# Shaping a minibinder against a Bacillaceae acyltransferase

Target sequence: MRKKVALLIKICHSTIRLPFIKLGNFGGIKCGFPVALSINSVIQSNKKAKIILGSRCDIEENTKISARSGKIEIGERVYINRNGTIVCHEAITIGEGTTFGPNIVIYDHDHDFRNAKKGRFKSAPITIGKNVWVGASTIILKGVTIGDNAVIGAGCVITKDVPDNVVVINDTQQKIMELKKK

Starting binder, 63 residues: PGNFTKEELERLAELWSELLAIAIGQFEKYYVMEEDYSEEEDRKINERVEELQAQIIAILAAN

Predicted complex (target, then binder):
Amino acid sequence: MRKKVALLIKICHSTIRLPFIKLGNFGGIKCGFPVALSINSVIQSNKKAKIILGSRCDIEENTKISARSGKIEIGERVYINRNGTIVCHEAITIGEGTTFGPNIVIYDHDHDFRNAKKGRFKSAPITIGKNVWVGASTIILKGVTIGDNAVIGAGCVITKDVPDNVVVINDTQQKIMELKKK
Amino acid sequence: PGNFTKEELERLAELWSELLAIAIGQFEKYYVMEEDYSEEEDRKINERVEELQAQIIAILAAN
Repeated sequence: MRKKVALLIKICHSTIRLPFIKLGNFGGIKCGFPVALSINSVIQSNKKAKIILGSRCDIEENTKISARSGKIEIGERVYINRNGTIVCHEAITIGEGTTFGPNIVIYDHDHDFRNAKKGRFKSAPITIGKNVWVGASTIILKGVTIGDNAVIGAGCVITKDVPDNVVVINDTQQKIMELKKK
Repeated sequence: PGNFTKEELERLAELWSELLAIAIGQFEKYYVMEEDYSEEEDRKINERVEELQAQIIAILAAN
């Protein structure tokens, strides 16, 4: 009961907000309906960049979806928990029904700090399949393809392709050592 | 500045009221009744929503 009322309020607020979002982003945002966008979520697109957001997506607090260049395409019924960051310079595609835990980072680019002029980026597209489950605090880096129905454990750094229908876990081992005496 | 005529404000209220009615209907359909997605019905609704949003955006952009 309380959850459904909160979702309805969020959808209504989003419905009022959408024309302003579209107007303020150079016509680069196309959005399905309805969508649930938390008040302090950010959807922004630079000139000539595009964001396509499918219907029934639910974007939680402080999550930022930013197309600096290129295109972000998000399928229907995608859920992105709080404090997520998705920044695109070339292409990010997320399949329908995919769910993200809190504090995720998705970057299709990397700063070239050695010999490039400041502000230069290396980029490669990211494709995330349908019905993927991405655990909290996971980072997905440029050029990665994640297959359909994959399950990504919390705290993963994904730098290589993930096949369909697999589970990826963070296999970091904790070492416990005594403090040195004098 | 947001200096709208009375006619523009009344039109915005009508347009947003219709959008909200659609949003509430969609909420009931998918989250209360938990009905399955209908591609044909959803397309018709999306076309109307886009038309309404375009009219709102046109009024906002003119001011």

The target is an acyltransferase from Bacillaceae, or possibly one domain of it. The site combines a largely hydrophobic helical stretch, from Lys4 to Leu23, with loop residues including Phe33, Pro34 and Arg56. The binder meets it with two helices.

All structures and binding outcomes here are computed predictions, with no assay behind them. Each variant adds one binder mutation to the incumbent, the best design so far, and is compared with it.

## Along helix 2

Problem: Judge the Q53E variant: does predicted binding drop?

Solution: No, it holds steady. The binder's Gln53 hydrogen-bonds to target Lys22, and Glu53 forms a salt bridge instead. The added attraction may be offset by the cost of drawing a charge away from water. Gln53 stays.

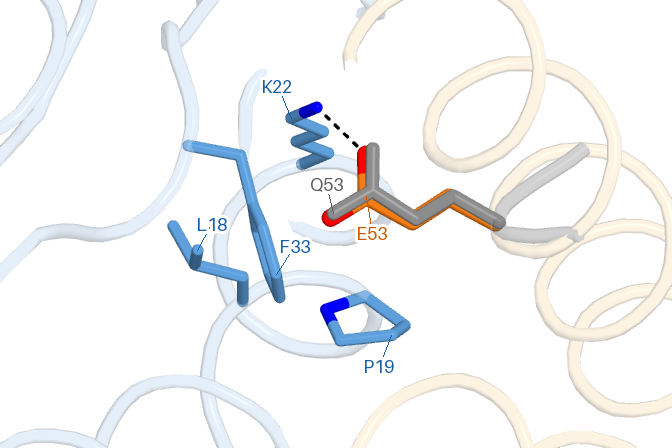
Q53E near target Leu18, Pro19, Lys22 and Phe33, with the old side chain gray, the new one orange and target residues blue. Each close-up shows one of several predicted models, with close polar atoms joined by dashes; the description keeps to bonds found in a majority of the models.

Problem: Suppose someone swaps in A62S. Is that an upgrade?

Solution: No, predicted binding is more of a wash. Near the binder's C-terminus, neither alanine nor serine makes lasting contact with the target, so Ala62 stays.

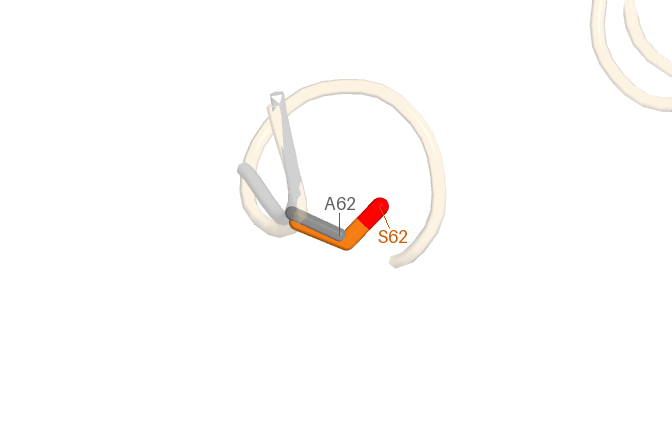
A62S, with no target residue close enough to draw.

## Helix 1 and the adjoining loop

Problem: If you try A23Y, what do you anticipate?

Solution: A large decline in predicted binding. The binder's Ala23 nestles against target Thr15 and Phe33, whereas the tyrosine variant cannot be placed on the target with confidence. The space probably cannot take an aromatic ring. Ala23 stays.

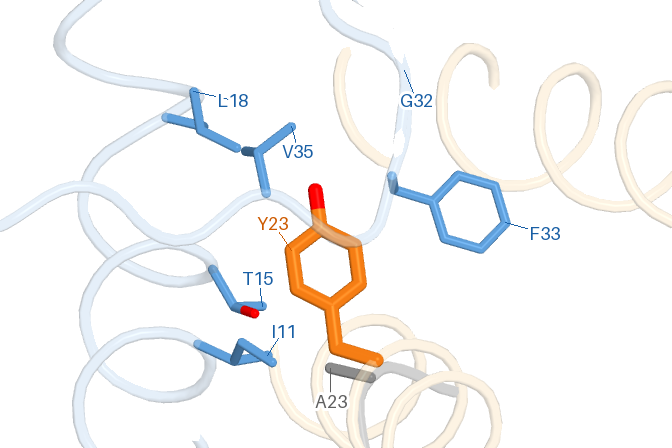
A23Y amid target Ile11, Thr15, Leu18, Gly32, Phe33 and Val35.

Problem: Does F27L strengthen the binder's hold?

Solution: No, predicted binding gets weaker. The binder's Phe27 covers target Lys4, Leu7, Leu8 and Ile11, and leucine misses Lys4. Other binder contacts go too: Tyr31's backbone hydrogen bond to target Lys4, Leu20's contact with target Ile16, and Ala23's with target Thr15. The broad ring seems to help seat the helix, and it is retained.

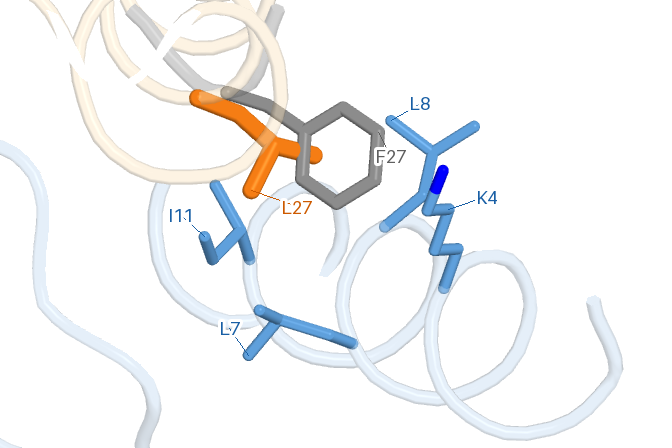
F27L beside target Lys4, Leu7, Leu8 and Ile11.

Problem: Quick check on E34A: gain, loss or wash?

Solution: A predicted wash. Glu34, in the binder's loop, only grazes target Lys4, and alanine has no stable contact. So faint an interaction apparently contributes little, despite the opposite charges. The incumbent stands.

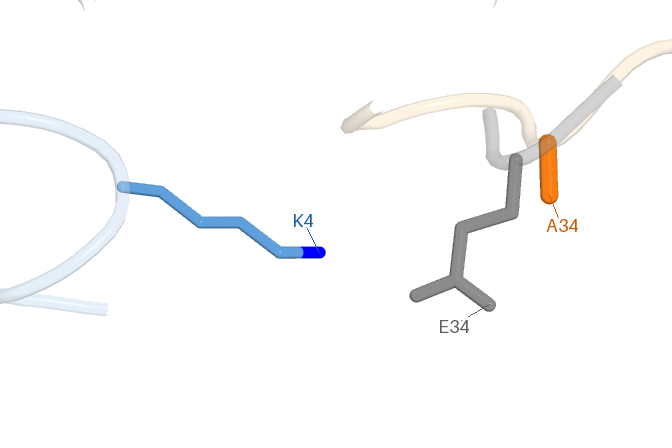
E34A near target Lys4.

Problem: How does I24L affect recognition of the target?

Solution: Predicted recognition looks essentially the same. The binder's Ile24 brushes target Leu8 and Cys12. Leucine rests more firmly on Leu8, but the binder's Ala23 loses target Thr15, perhaps an even trade. Ile24 stays.

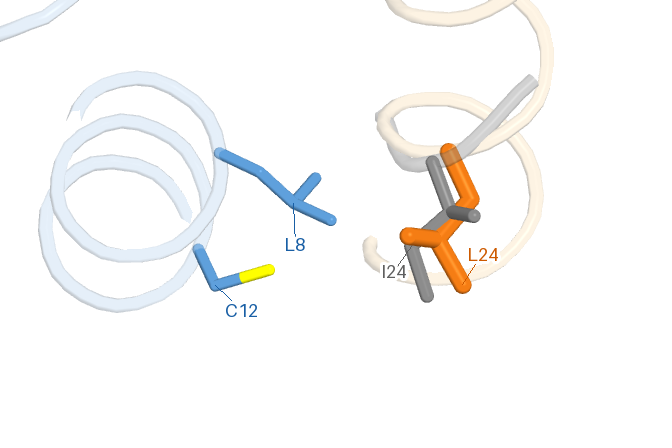
I24L beside target Leu8 and Cys12.

Problem: Judge E28L: does predicted binding fall?

Solution: No, it stays level. Neither side chain at this helix 1 position engages the target consistently, so the added hydrophobic surface has nothing there to cover. Glu28 stays.

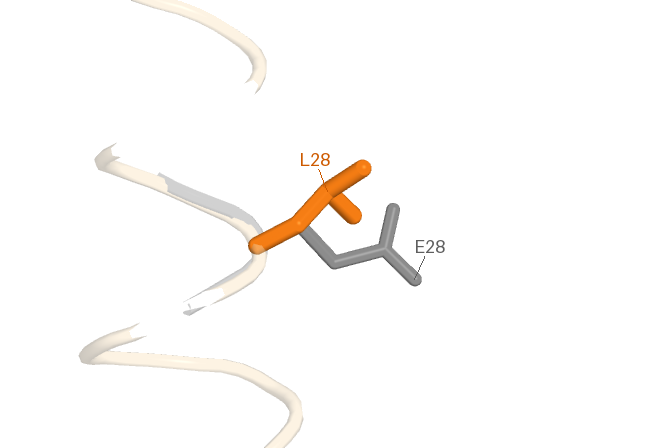
E28L, with no target residue within drawing range.

## Around the target's Phe33 loop

Problem: Suppose Q26M goes in. Would that be an upgrade?

Solution: Yes, a predicted upgrade. On binder helix 1, Gln26 lies against target Pro34, while Met26 reaches both Pro34 and Phe33. The binder's Ile24 also settles onto target Cys12. A flexible, nonpolar chain plausibly suits these two rings better than an amide does. This variant becomes the incumbent.

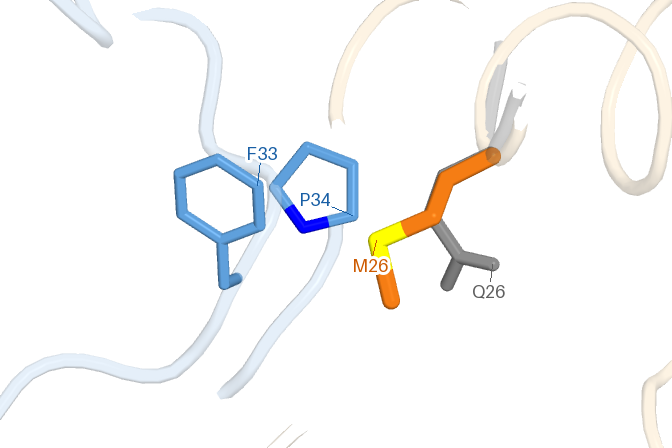
Q26M next to target Phe33 and Pro34.

Problem: What outcome would you expect from N46Q?

Solution: An improvement in predicted binding. On binder helix 2, Asn46 scarcely reaches target Phe33. Glutamine, one carbon longer, leans on that residue and hydrogen-bonds to its backbone. The extra reach seems to outweigh the loss of contact between binder Ala23 and target Thr15. The incumbent now carries Q26M/N46Q.

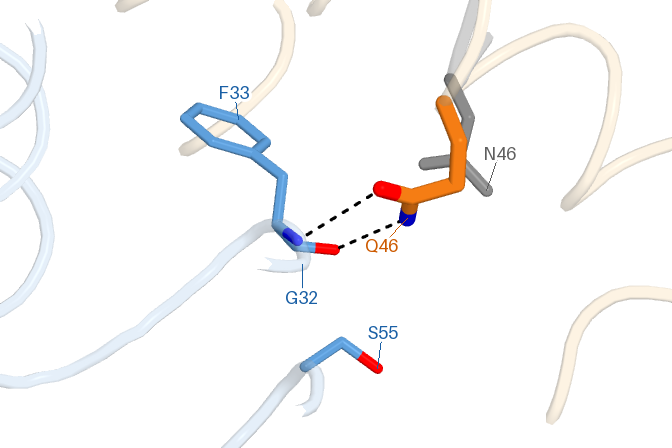
N46Q near target Gly32, Phe33 and Ser55.

Problem: Does A23N tighten the binder's grip?

Solution: No, predicted binding gets much weaker. The binder's Ala23 now touches only target Phe33. Asparagine keeps that contact, adds target Ile11 and hydrogen-bonds to target Thr15, which also gains a backbone hydrogen bond with binder Trp16 and a contact with binder Leu19.

These additions do not explain the decline. Together with A23Y, the result suggests a space too tight for larger side chains, and burying an amide may cost more still. Ala23 stays.

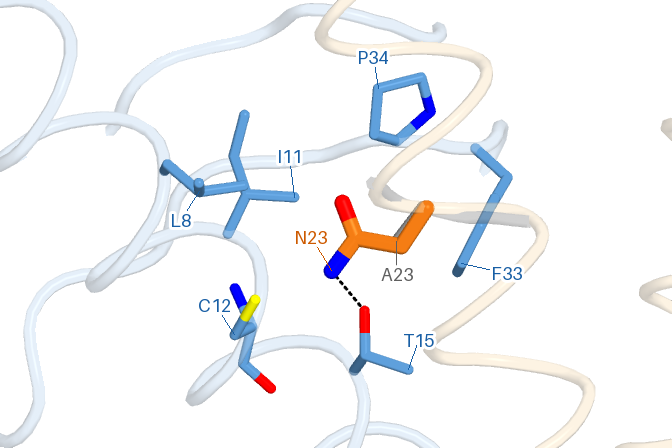
A23N among target Leu8, Ile11, Cys12, Thr15, Phe33 and Pro34.

## Across the hydrophobic face

Problem: Gain, loss or wash for W16F?

Solution: A wash, as modelled. On binder helix 1, Trp16 contacts target Ile16, Pro19 and Phe20 and hydrogen-bonds to the Ile16 backbone. Phenylalanine gives up that bond and Phe20. Binder Leu19 and Ala23 both pick up target Thr15, which may compensate. Trp16 stays.

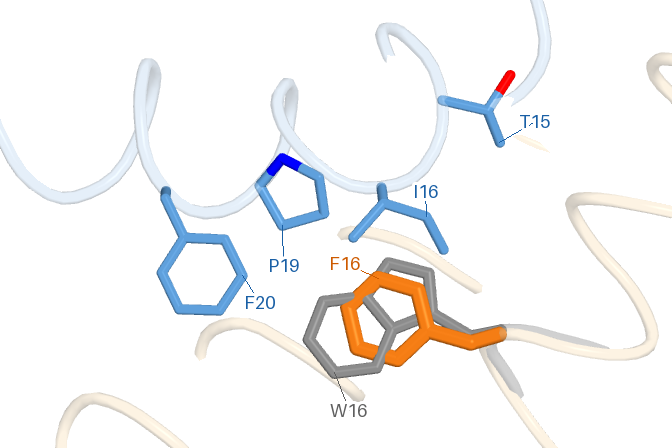
W16F beside target Thr15, Ile16, Pro19 and Phe20.

Problem: Can you explain what M26L does to recognition?

Solution: Predicted recognition suffers badly. The binder's Met26 sits on target Phe33 and Pro34, but Leu26 turns up against target Pro19, Phe20 and Leu23, indicating a different pose. Leucine branches closer to the backbone than methionine or glutamine and may fit poorly against the loop. Met26 stays.

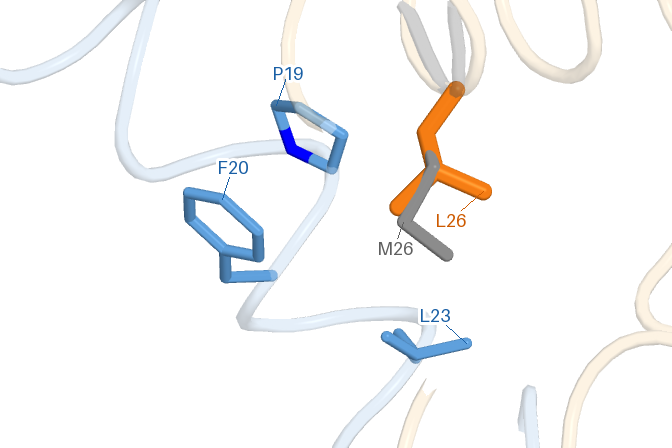
M26L, with the old binder laid onto the new pose, near target Pro19, Phe20 and Leu23.

Problem: Judge L19T: does predicted binding slip?

Solution: No, it holds. On binder helix 1, Leu19 touches target Phe33, and threonine touches both Phe33 and Thr15. This position appears to tolerate a smaller, more polar residue, but the incumbent keeps Leu19.

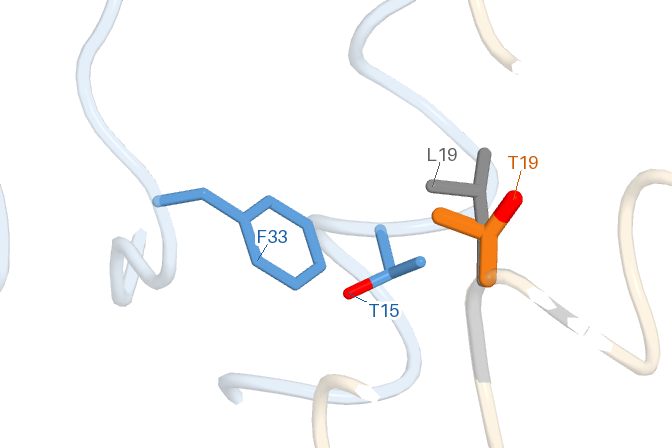
L19T near target Thr15 and Phe33.

Problem: Suppose V49L is swapped in. Is it an upgrade?

Solution: No, a large predicted downgrade. Both side chains contact target Phe33 from binder helix 2, but with leucine, binder Ile22 and Gln46 lose their packing against it. The extra bulk probably crowds these neighbours off the ring. New contacts from binder Leu19 and Ala23 to target Thr15, and from binder Phe27 to target Ile11, do not make up the loss. Val49 stays.

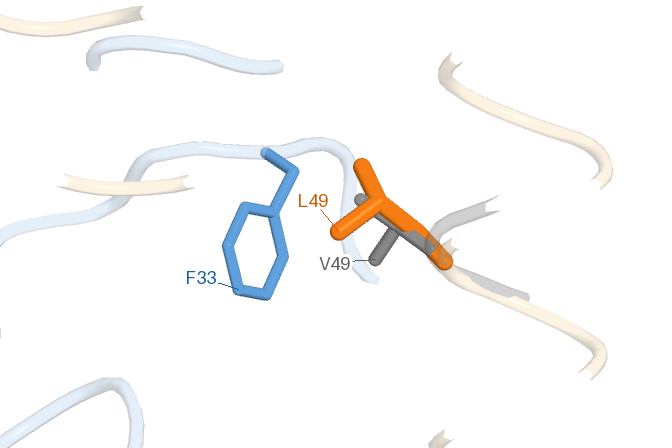
V49L against target Phe33.

Problem: If you try L60F, what would you anticipate?

Solution: Essentially no change in predicted binding. Late in binder helix 2, Leu60 contacts target Phe20 and Leu23. Phenylalanine keeps only Phe20, while binder Ala23 regains target Thr15. This edge seems to accept either hydrophobic shape. Leu60 stays.

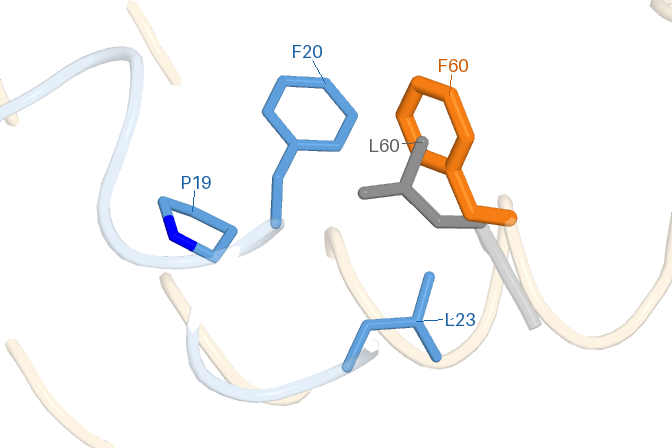
L60F near target Pro19, Phe20 and Leu23.

## What this target wants

The best design overall is Q26M/N46Q, with a confidently modelled interface and much better predicted binding than the start.

Final binder: PGNFTKEELERLAELWSELLAIAIGMFEKYYVMEEDYSEEEDRKIQERVEELQAQIIAILAAN

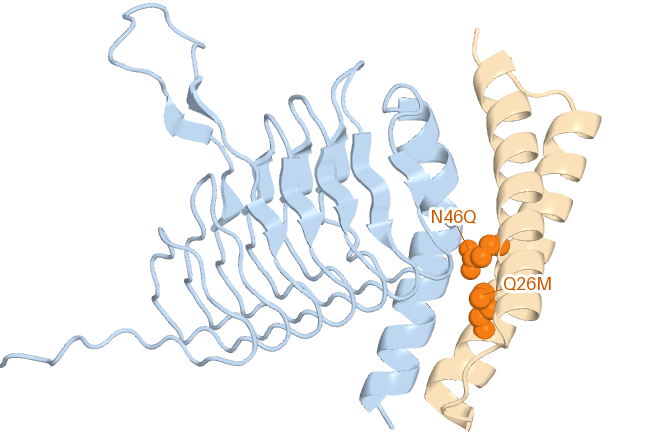
The final complex, with the target pale blue, the binder pale orange and side chains that differ from the start as orange spheres.

The predictions favor a close fit around target Phe33, which is surrounded by binder Leu19, Ile22, Ala23, Met26, Gln46 and Val49. They favor a small residue at 23, a flexible nonpolar chain at 26, an amide long enough to reach the target backbone at 46, and compact valine at 49.

Along the target's helical stretch, they prefer an aromatic ring to leucine at binder position 27. Binder positions 16, 24 and 60 each accept the hydrophobic alternative tried, and position 53 can offer target Lys22 either an amide or an acid. Binder Leu20, Tyr30, Tyr31, Ile56 and Ile57 add packing but are untested. So are binder Asp36, which forms a salt bridge with target Arg56, and binder Asp42, which sits near the like charge of target Glu76.

The predictions argue against enlarging binder positions 23 and 49, or putting leucine at 26 or 27. They show little to gain from the changes at 28, 34 and 62, which have little or no contact with the target. Around Phe33, shape appears to matter more than the number of contacts.